Fitting an antibody to an acidic face of a DUF3846 protein

A surface crowded with carboxylates is costly to bury, because each acid that gives up water needs another polar partner. This site on a DUF3846 domain-containing protein from Brevibacterium mixed such acids with aromatic rings and strand backbone, so a binder had to satisfy all three. Every structure and binding effect described here came from computer prediction, and none was measured.

Target: MNHTALRIDTDGTHRAVTIGSDDCLPRELGCDYIDCVVFTLTATAESIDVWVDDEGAFNQEANVLGTIALKEVCGTSATEYFAYQHVLYGPLLITGSGEELSSISEAAARAIASKLETYLNANL

Starting antibody Fv: VH: EVQLQQSGAELVRAGSSVKMSCKASGYDSSLYKMNWVKQRPGQGLEWIGYIQSLISNVKYNEKFKGKTTLTVDKSSSTAYMQLRSLTSEDSAVYFCARNPRDYAGRILPYWGQGTTLTVSS VL: DIQMTQTTSSLSASLGDRVTISCRASQDIGRYLNWYQQKPDGTVSLLIYYASVLQSGVPSRFSGSGSGTDYSLTISNLEQEDIATYFCQQTRRSPLTFGGGTKLEIK

Folding the sequences together gives this model.
Amino acid sequence: MNHTALRIDTDGTHRAVTIGSDDCLPRELGCDYIDCVVFTLTATAESIDVWVDDEGAFNQEANVLGTIALKEVCGTSATEYFAYQHVLYGPLLITGSGEELSSISEAAARAIASKLETYLNANL
Amino acid sequence: EVQLQQSGAELVRAGSSVKMSCKASGYDSSLYKMNWVKQRPGQGLEWIGYIQSLISNVKYNEKFKGKTTLTVDKSSSTAYMQLRSLTSEDSAVYFCARNPRDYAGRILPYWGQGTTLTVSS
Amino acid sequence: DIQMTQTTSSLSASLGDRVTISCRASQDIGRYLNWYQQKPDGTVSLLIYYASVLQSGVPSRFSGSGSGTDYSLTISNLEQEDIATYFCQQTRRSPLTFGGGTKLEIK
């Protein structure tokens, strides 16, 4: 079954990607081992899975803009997480959150992408 | 909350193989990393590796590569560890331990009760 | 591999004491350091993660501190139930590695 994910690169660019049964999360992230962080959107209370390179802190660039966008969109759940961890590393792959792999909602993808565009356009 | 139930103690002959299980209960059981840890008397804890249930990807501690095979049955929420070519060095308690569903995969709040393996000559 | 060293293998203390258990990493682990408790019956529990964050349900008499290569677990007001072996674990990079453990006994 195919799922839609939002990919965020370390330069803040983003795109929708399709994750199928033949496409797996490690291939899309370009790593062998993955990890997942779960956040809850403030506006809708829906949860999202943020997939990352499990060893990204050692060998990937910080994803500063993705981190900021997630802090803005997810509020308390993201702010508490980033109080210790500071930042996510490498490309981010964002899906829905559930018992199984699921698509990111259009609303969640739009909220995150809009926040990224705000920061890209503000020339931080 | 996730609870991990491991299979019972094993007494096996040197040179044989053994397969032990770790069954998870609670929700969120399809998206996890199941870690395995060895504890010999007086030697502390050694990380064997993990299997990621979603993609069945296995990361081994190099020391245990070739000795162990990690598998998962997603439909029963059960992870398995097989040890092959058993010797007395394999006599230990083996734990399964897993992360919560979220990125705290760097923490192991859920531990099984351990499976004692005794390898006889 | 990152080696984790707990130089004190066993420790005796009295009820109500303040006890500190040390753990050293062979290289900077960026606070990716957990503390586990193993009771005499073999049961293992997470106490502290990310060097200083208490796991849910853990009594506030447990605390963790440190950065870089040097970390410690402190138990204030030692209680009978704190008889256990304490392990640190780094999670900075694979293979995940544990300290040798510090066995705590009550006098």

Numbering is sequential along each chain; residues labelled VH or VL are the antibody's, and all others are the target's. Initially, VH K33, K59 and R101 paired with acids, VH L31 and L54 lay against W51, and VL R92 and R93 rested on F58. Each step was compared with the reference, the best design so far.

The first step, VH V58F in CDR-H2, was predicted to be deleterious. The valine had only grazed Y33, and the variant could not be placed reliably, so contacts offered no explanation.

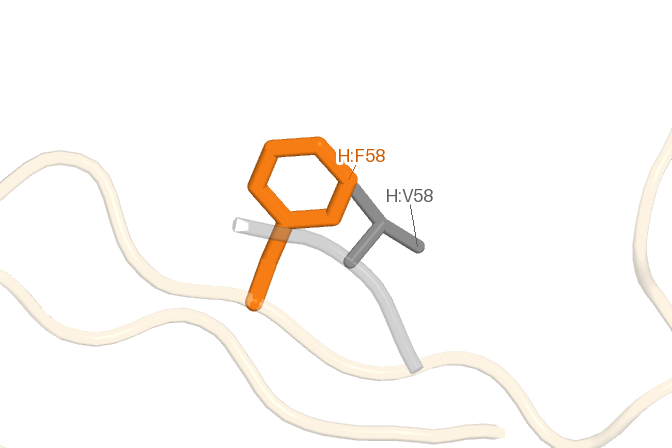
VH V58F, with no target residue near enough to draw; close-ups show old side chains in gray, new ones in orange and target residues in blue. Each close-up shows one of several predicted models, with close polar atoms joined by dashes; the text counts only contacts that most of the models share.

Computed binding went down with VH V58I and R101Y. In CDR-H3, the arginine had formed a salt bridge with D49 and hydrogen bonds with S97 and the G98 backbone. Tyrosine cannot supply that charge, but with two edits and no reliable pose, the cause remained open.

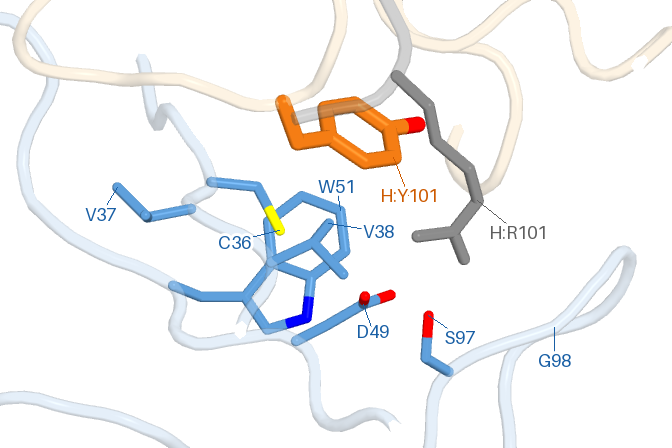
VH R101Y near V38, D49, S97 and G98.

VH Y50N in CDR-H2 had a positive predicted effect and became the reference. The tyrosine's hydrogen bond to D54 vanished without replacement, and VH R101 lost D49. However, VH Q52 gained W51, and VH L54 reached E100 and L101. The smaller residue may have let the loop settle more closely.

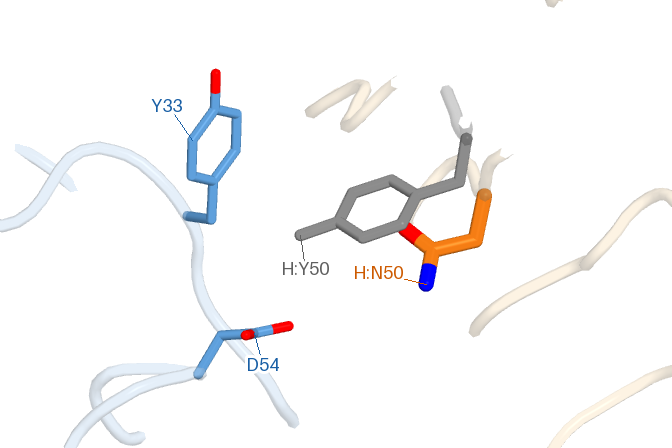
VH Y50N beside Y33 and D54.

Combining VH S30N, K33N and R101H was predicted to be strongly deleterious. VH S30 had no steady contact and VH R101 lay against V38, while VH K33 in CDR-H1 bound D35, D54 and the I34 backbone. Losing positive charge plausibly hurt, although no dependable pose emerged.

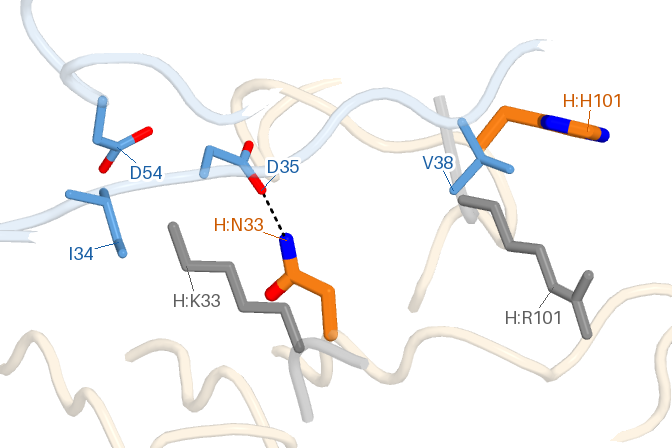
VH K33N and R101H with I34, D35, V38 and D54.

With VH L54F in CDR-H2, computed binding fell. The ring retained W51 and L101 but lost E100, and its neighbours VH Q52, I55 and N57 each lost a contact, suggesting that the extra bulk disturbed the loop.

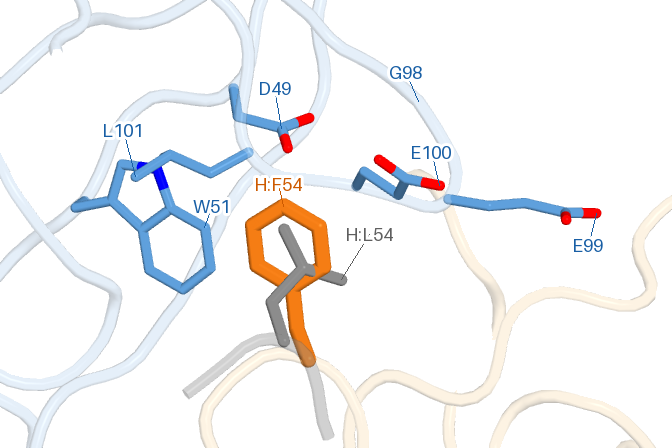
VH L54F among W51, E99, E100 and L101.

Pairing VH L54F with VL R92Y in CDR-L3 was predicted to be beneficial, and both were carried forward. The pose shifted: VH F54 met L25 and L101, while VH S30 hydrogen-bonded to the E99 backbone. VL Y92 touched F58 as the arginine had, perhaps fitting it better as a ring. Only VL R92Y separated this variant from the preceding one, so it made the difference in this background.

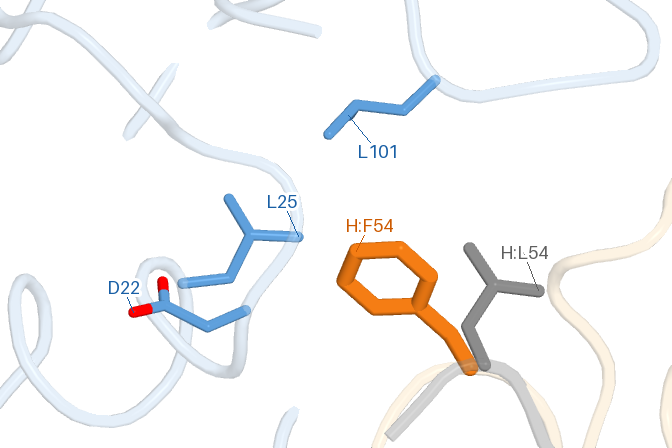
VH L54F near D22, L25 and L101, with the old binder overlaid on the new pose.

The predicted effect of VH L31D, K33N and G105D was strongly negative. VH L31 had covered W51, VH K33 had paired with D35 and D54, and VH G105 had no steady contact. No reliable pose resulted, but adding two acids while removing a lysine probably repelled this surface.

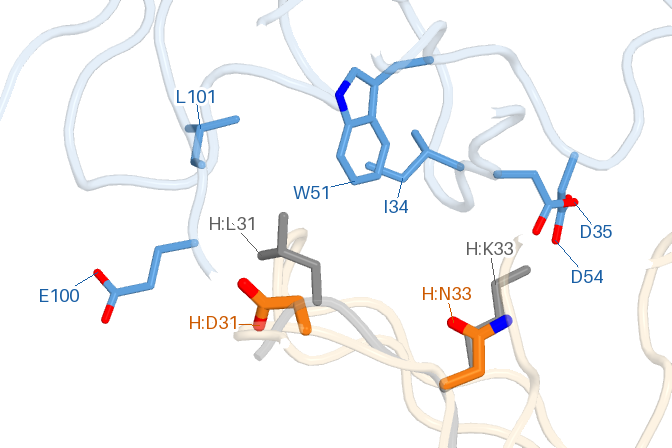
VH L31D and K33N, overlaid on the earlier pose, near D35, W51 and D54.

Computed binding went up with VH S29F, N57Q and P109D, giving a new reference. In CDR-H2, the longer amide kept Y33 and moved its hydrogen bond from the backbone of D32 to that of I34. Neither VH F29 nor D109 touched the target steadily. As the pose shifted, VH F54 gained E99 and E100, and VH I55 took up W51 while VH L31 left it. No single edit could be credited.

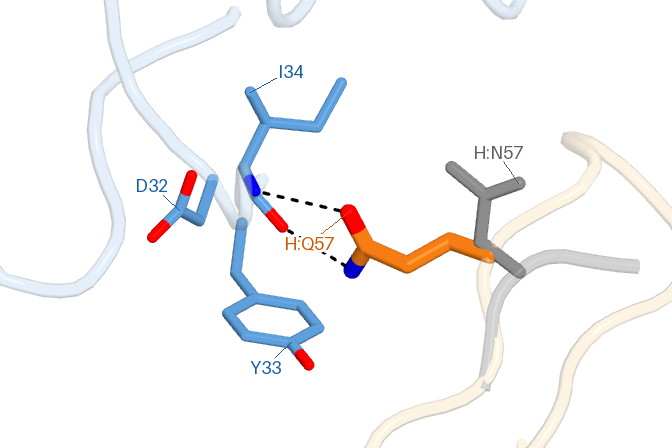
VH N57Q beside D32, Y33 and I34, with the old binder overlaid on the new pose.

VH F54I and Y103F with VL Y50L were predicted to be deleterious. Isoleucine kept W51 and E99 but lost E100 and L101. In CDR-H3, VH Y103 had lain along D35, C36 and V37, with a backbone-to-backbone hydrogen bond to C36; phenylalanine held none of these. A new contact between VL L50 and Y84 apparently did not compensate.

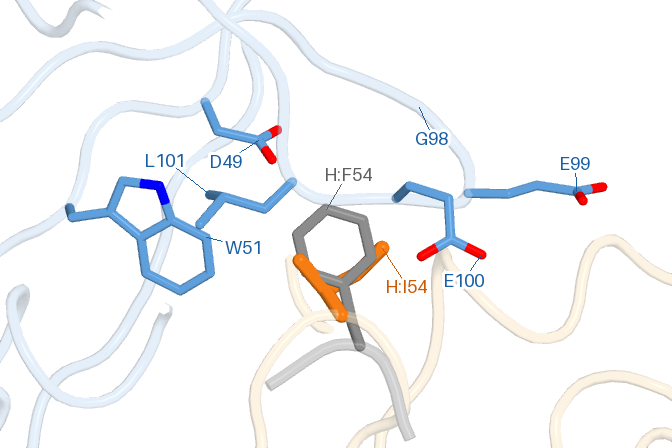
VH F54I among W51, E99, E100 and L101.

Computed binding dropped sharply with VH D102Y and VL V53N. The CDR-H3 aspartate had rested against V38, whereas tyrosine met V37, Y81 and L88 in a shifted pose. VH F54 lost E99, E100 and L101, a plausible cost. VL position 53 made no steady contact either way.

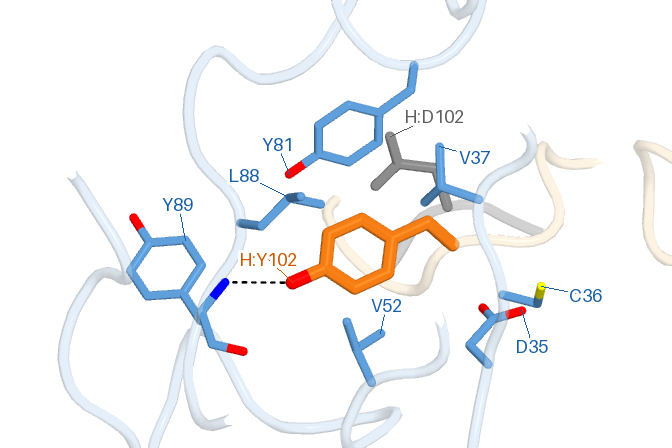
VH D102Y near V37, Y81 and L88, with the old binder overlaid on the new pose.

For VH V58A, Y103T and A104P, the predicted effect was strongly negative. Alanine grazed Y33 as valine had, but threonine gave up the strand contacts at D35 to V37. The proline found Y81, Y84 and Q85, while VH S56 lost both hydrogen bonds to D22. The new contacts seemed a poor exchange.

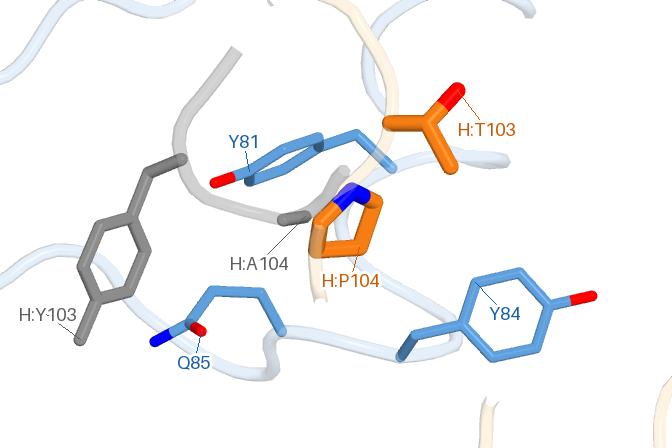
VH Y103T and A104P near Y81, Y84 and Q85, with the old binder overlaid on the new pose.

VH D102Y alone was predicted to be strongly deleterious. Its contact moved from V38 to V37, VH F54 lost L101, and VH S56 released D22. This edit thus needed no help from VL V53N, and its influence appeared to reach CDR-H2.

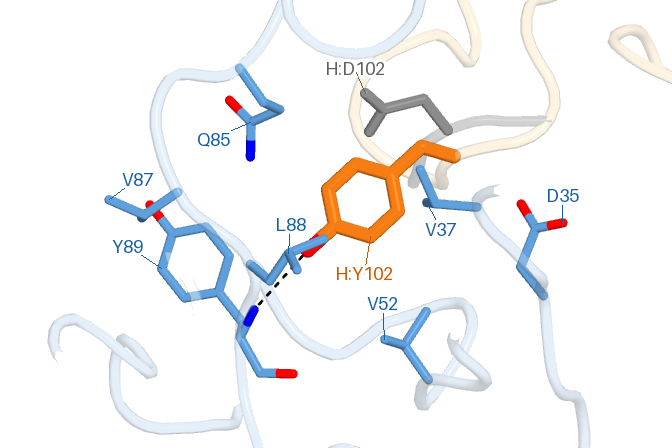
VH D102Y near D35, V37 and L88, with the old binder overlaid on the new pose.

VH K33N by itself sent computed binding far down. The salt bridge to D35 disappeared, leaving an asparagine that only brushed Y33. VH N50 and Q52 gained hydrogen bonds to Y33, but VH S56 lost D22. A short, neutral amide apparently could not replace the lysine's reach and charge.

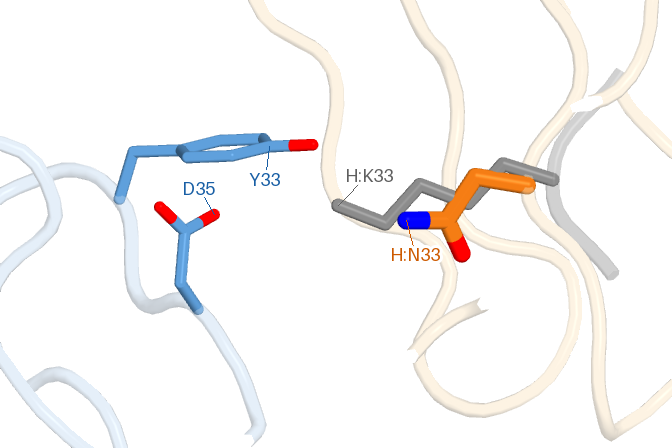
VH K33N with Y33 and D35.

VH D102F was predicted to be neutral, and the reference stayed. In a different pose, the ring exchanged V38 for V37, E80 and Y81, and its backbone hydrogen-bonded to Q85. Bulk alone therefore seemed insufficient to explain the tyrosine result.

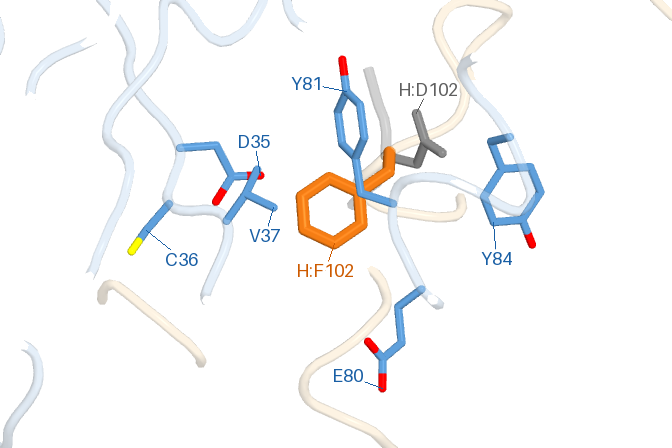
VH D102F near V37, E80 and Y81, with the old binder overlaid on the new pose.

VH Y103T and A104P with VL Y32F had a negative predicted effect. Again the threonine abandoned the strand and the proline met Y81, Y84 and Q85. In CDR-L1, removing the hydroxyl eliminated a hydrogen bond to H86. Either loss could have contributed.

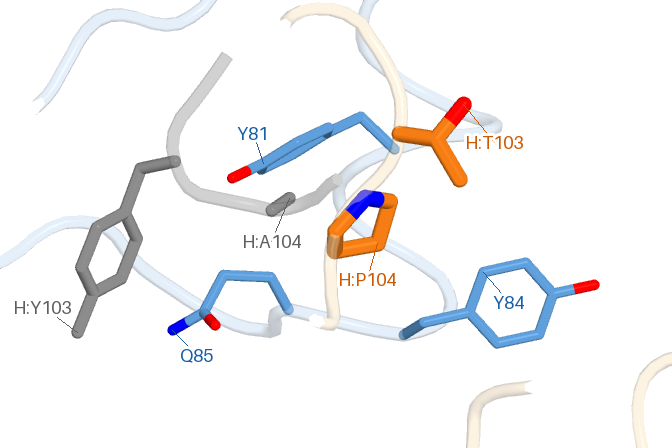
VH Y103T and A104P beside Y81, Y84 and Q85, with the old binder overlaid on the new pose.

Computed binding fell steeply with VH V58P and R106K plus VL Y92L. In CDR-H3, the salt bridge moved from D35 to D54, while the proline still grazed Y33 and the leucine still touched F58. VH I55 lost W51 and VH S56 lost D22, possibly because proline constrained CDR-H2, though no edit was isolated.

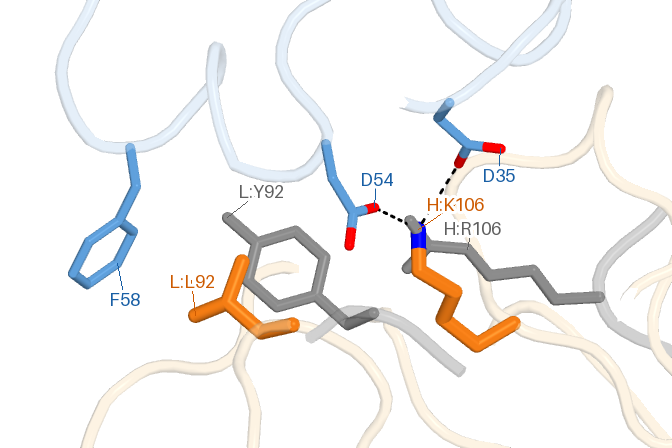
VH R106K and VL Y92L with D35, D54 and F58.

VH N99R and A104P in CDR-H3 were predicted to be strongly deleterious. Neither original residue had a steady contact; arginine now paired with D35, and proline met Y81 and Q85. Yet VH I55 lost W51 and VH S56 lost D22, suggesting that the gains came at the expense of the CDR-H2 fit.

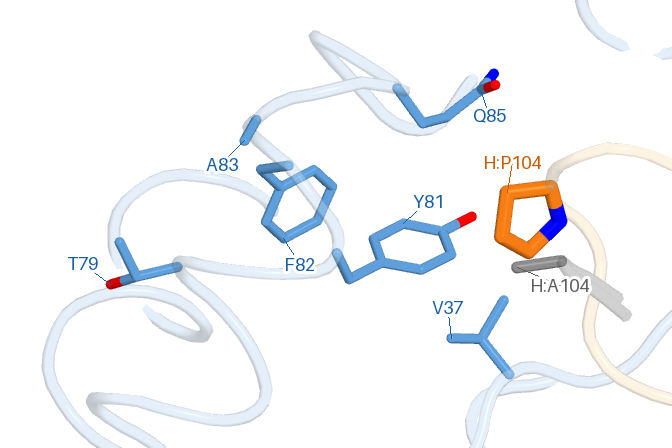
VH A104P near V37, Y81 and Q85.

The best design overall came from the eighth step and carried VH S29F, Y50N, L54F, N57Q and P109D with VL R92Y. Its predicted binding was far better than that of the start, and its interface was modelled with confidence, although VH D28 lay near the like-charged E99.

Final design: VH: EVQLQQSGAELVRAGSSVKMSCKASGYDFSLYKMNWVKQRPGQGLEWIGNIQSFISQVKYNEKFKGKTTLTVDKSSSTAYMQLRSLTSEDSAVYFCARNPRDYAGRILDYWGQGTTLTVSS VL: DIQMTQTTSSLSASLGDRVTISCRASQDIGRYLNWYQQKPDGTVSLLIYYASVLQSGVPSRFSGSGSGTDYSLTISNLEQEDIATYFCQQTYRSPLTFGGGTKLEIK

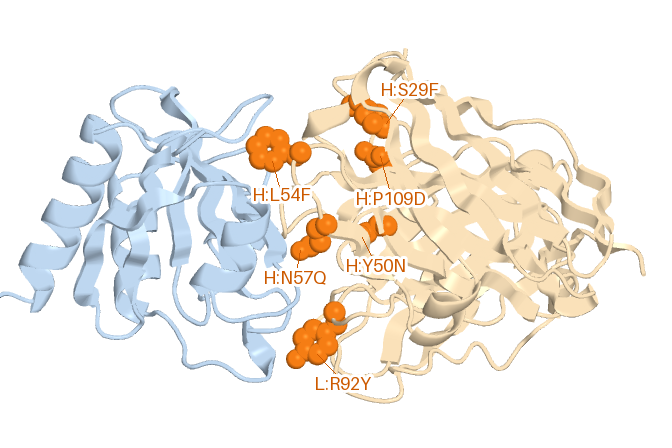
The final complex, with the target in pale blue, the binder in pale orange and side chains changed from the start as orange spheres.

The predictions favored positive side chains aimed at particular acids, most clearly VH K33 at D35. The best design also paired VH R106 with D35, VH K59 with D54, VH R101 with D49 and VL R93 with E55. Nonpolar contact came from VH F54 and I55 around W51, with the phenylalanine favored only once VL Y92 faced F58. Tyrosine at VH 103 lay along the strand at C36, while polar side chains at VH S56, VH Q57 and VL Y32 bonded to D22, the I34 backbone and H86. Asparagine was preferred to tyrosine at VH 50.

The predictions disfavored asparagine at VH 33, phenylalanine at VH 58 and tyrosine at VH 102. Replacing VH Y103 or placing proline at VH 104 also fared poorly, though these were tried only in combinations. Above all, the predictions favored preserving the hold of CDR-H2 on D22 and W51 over collecting new contacts elsewhere.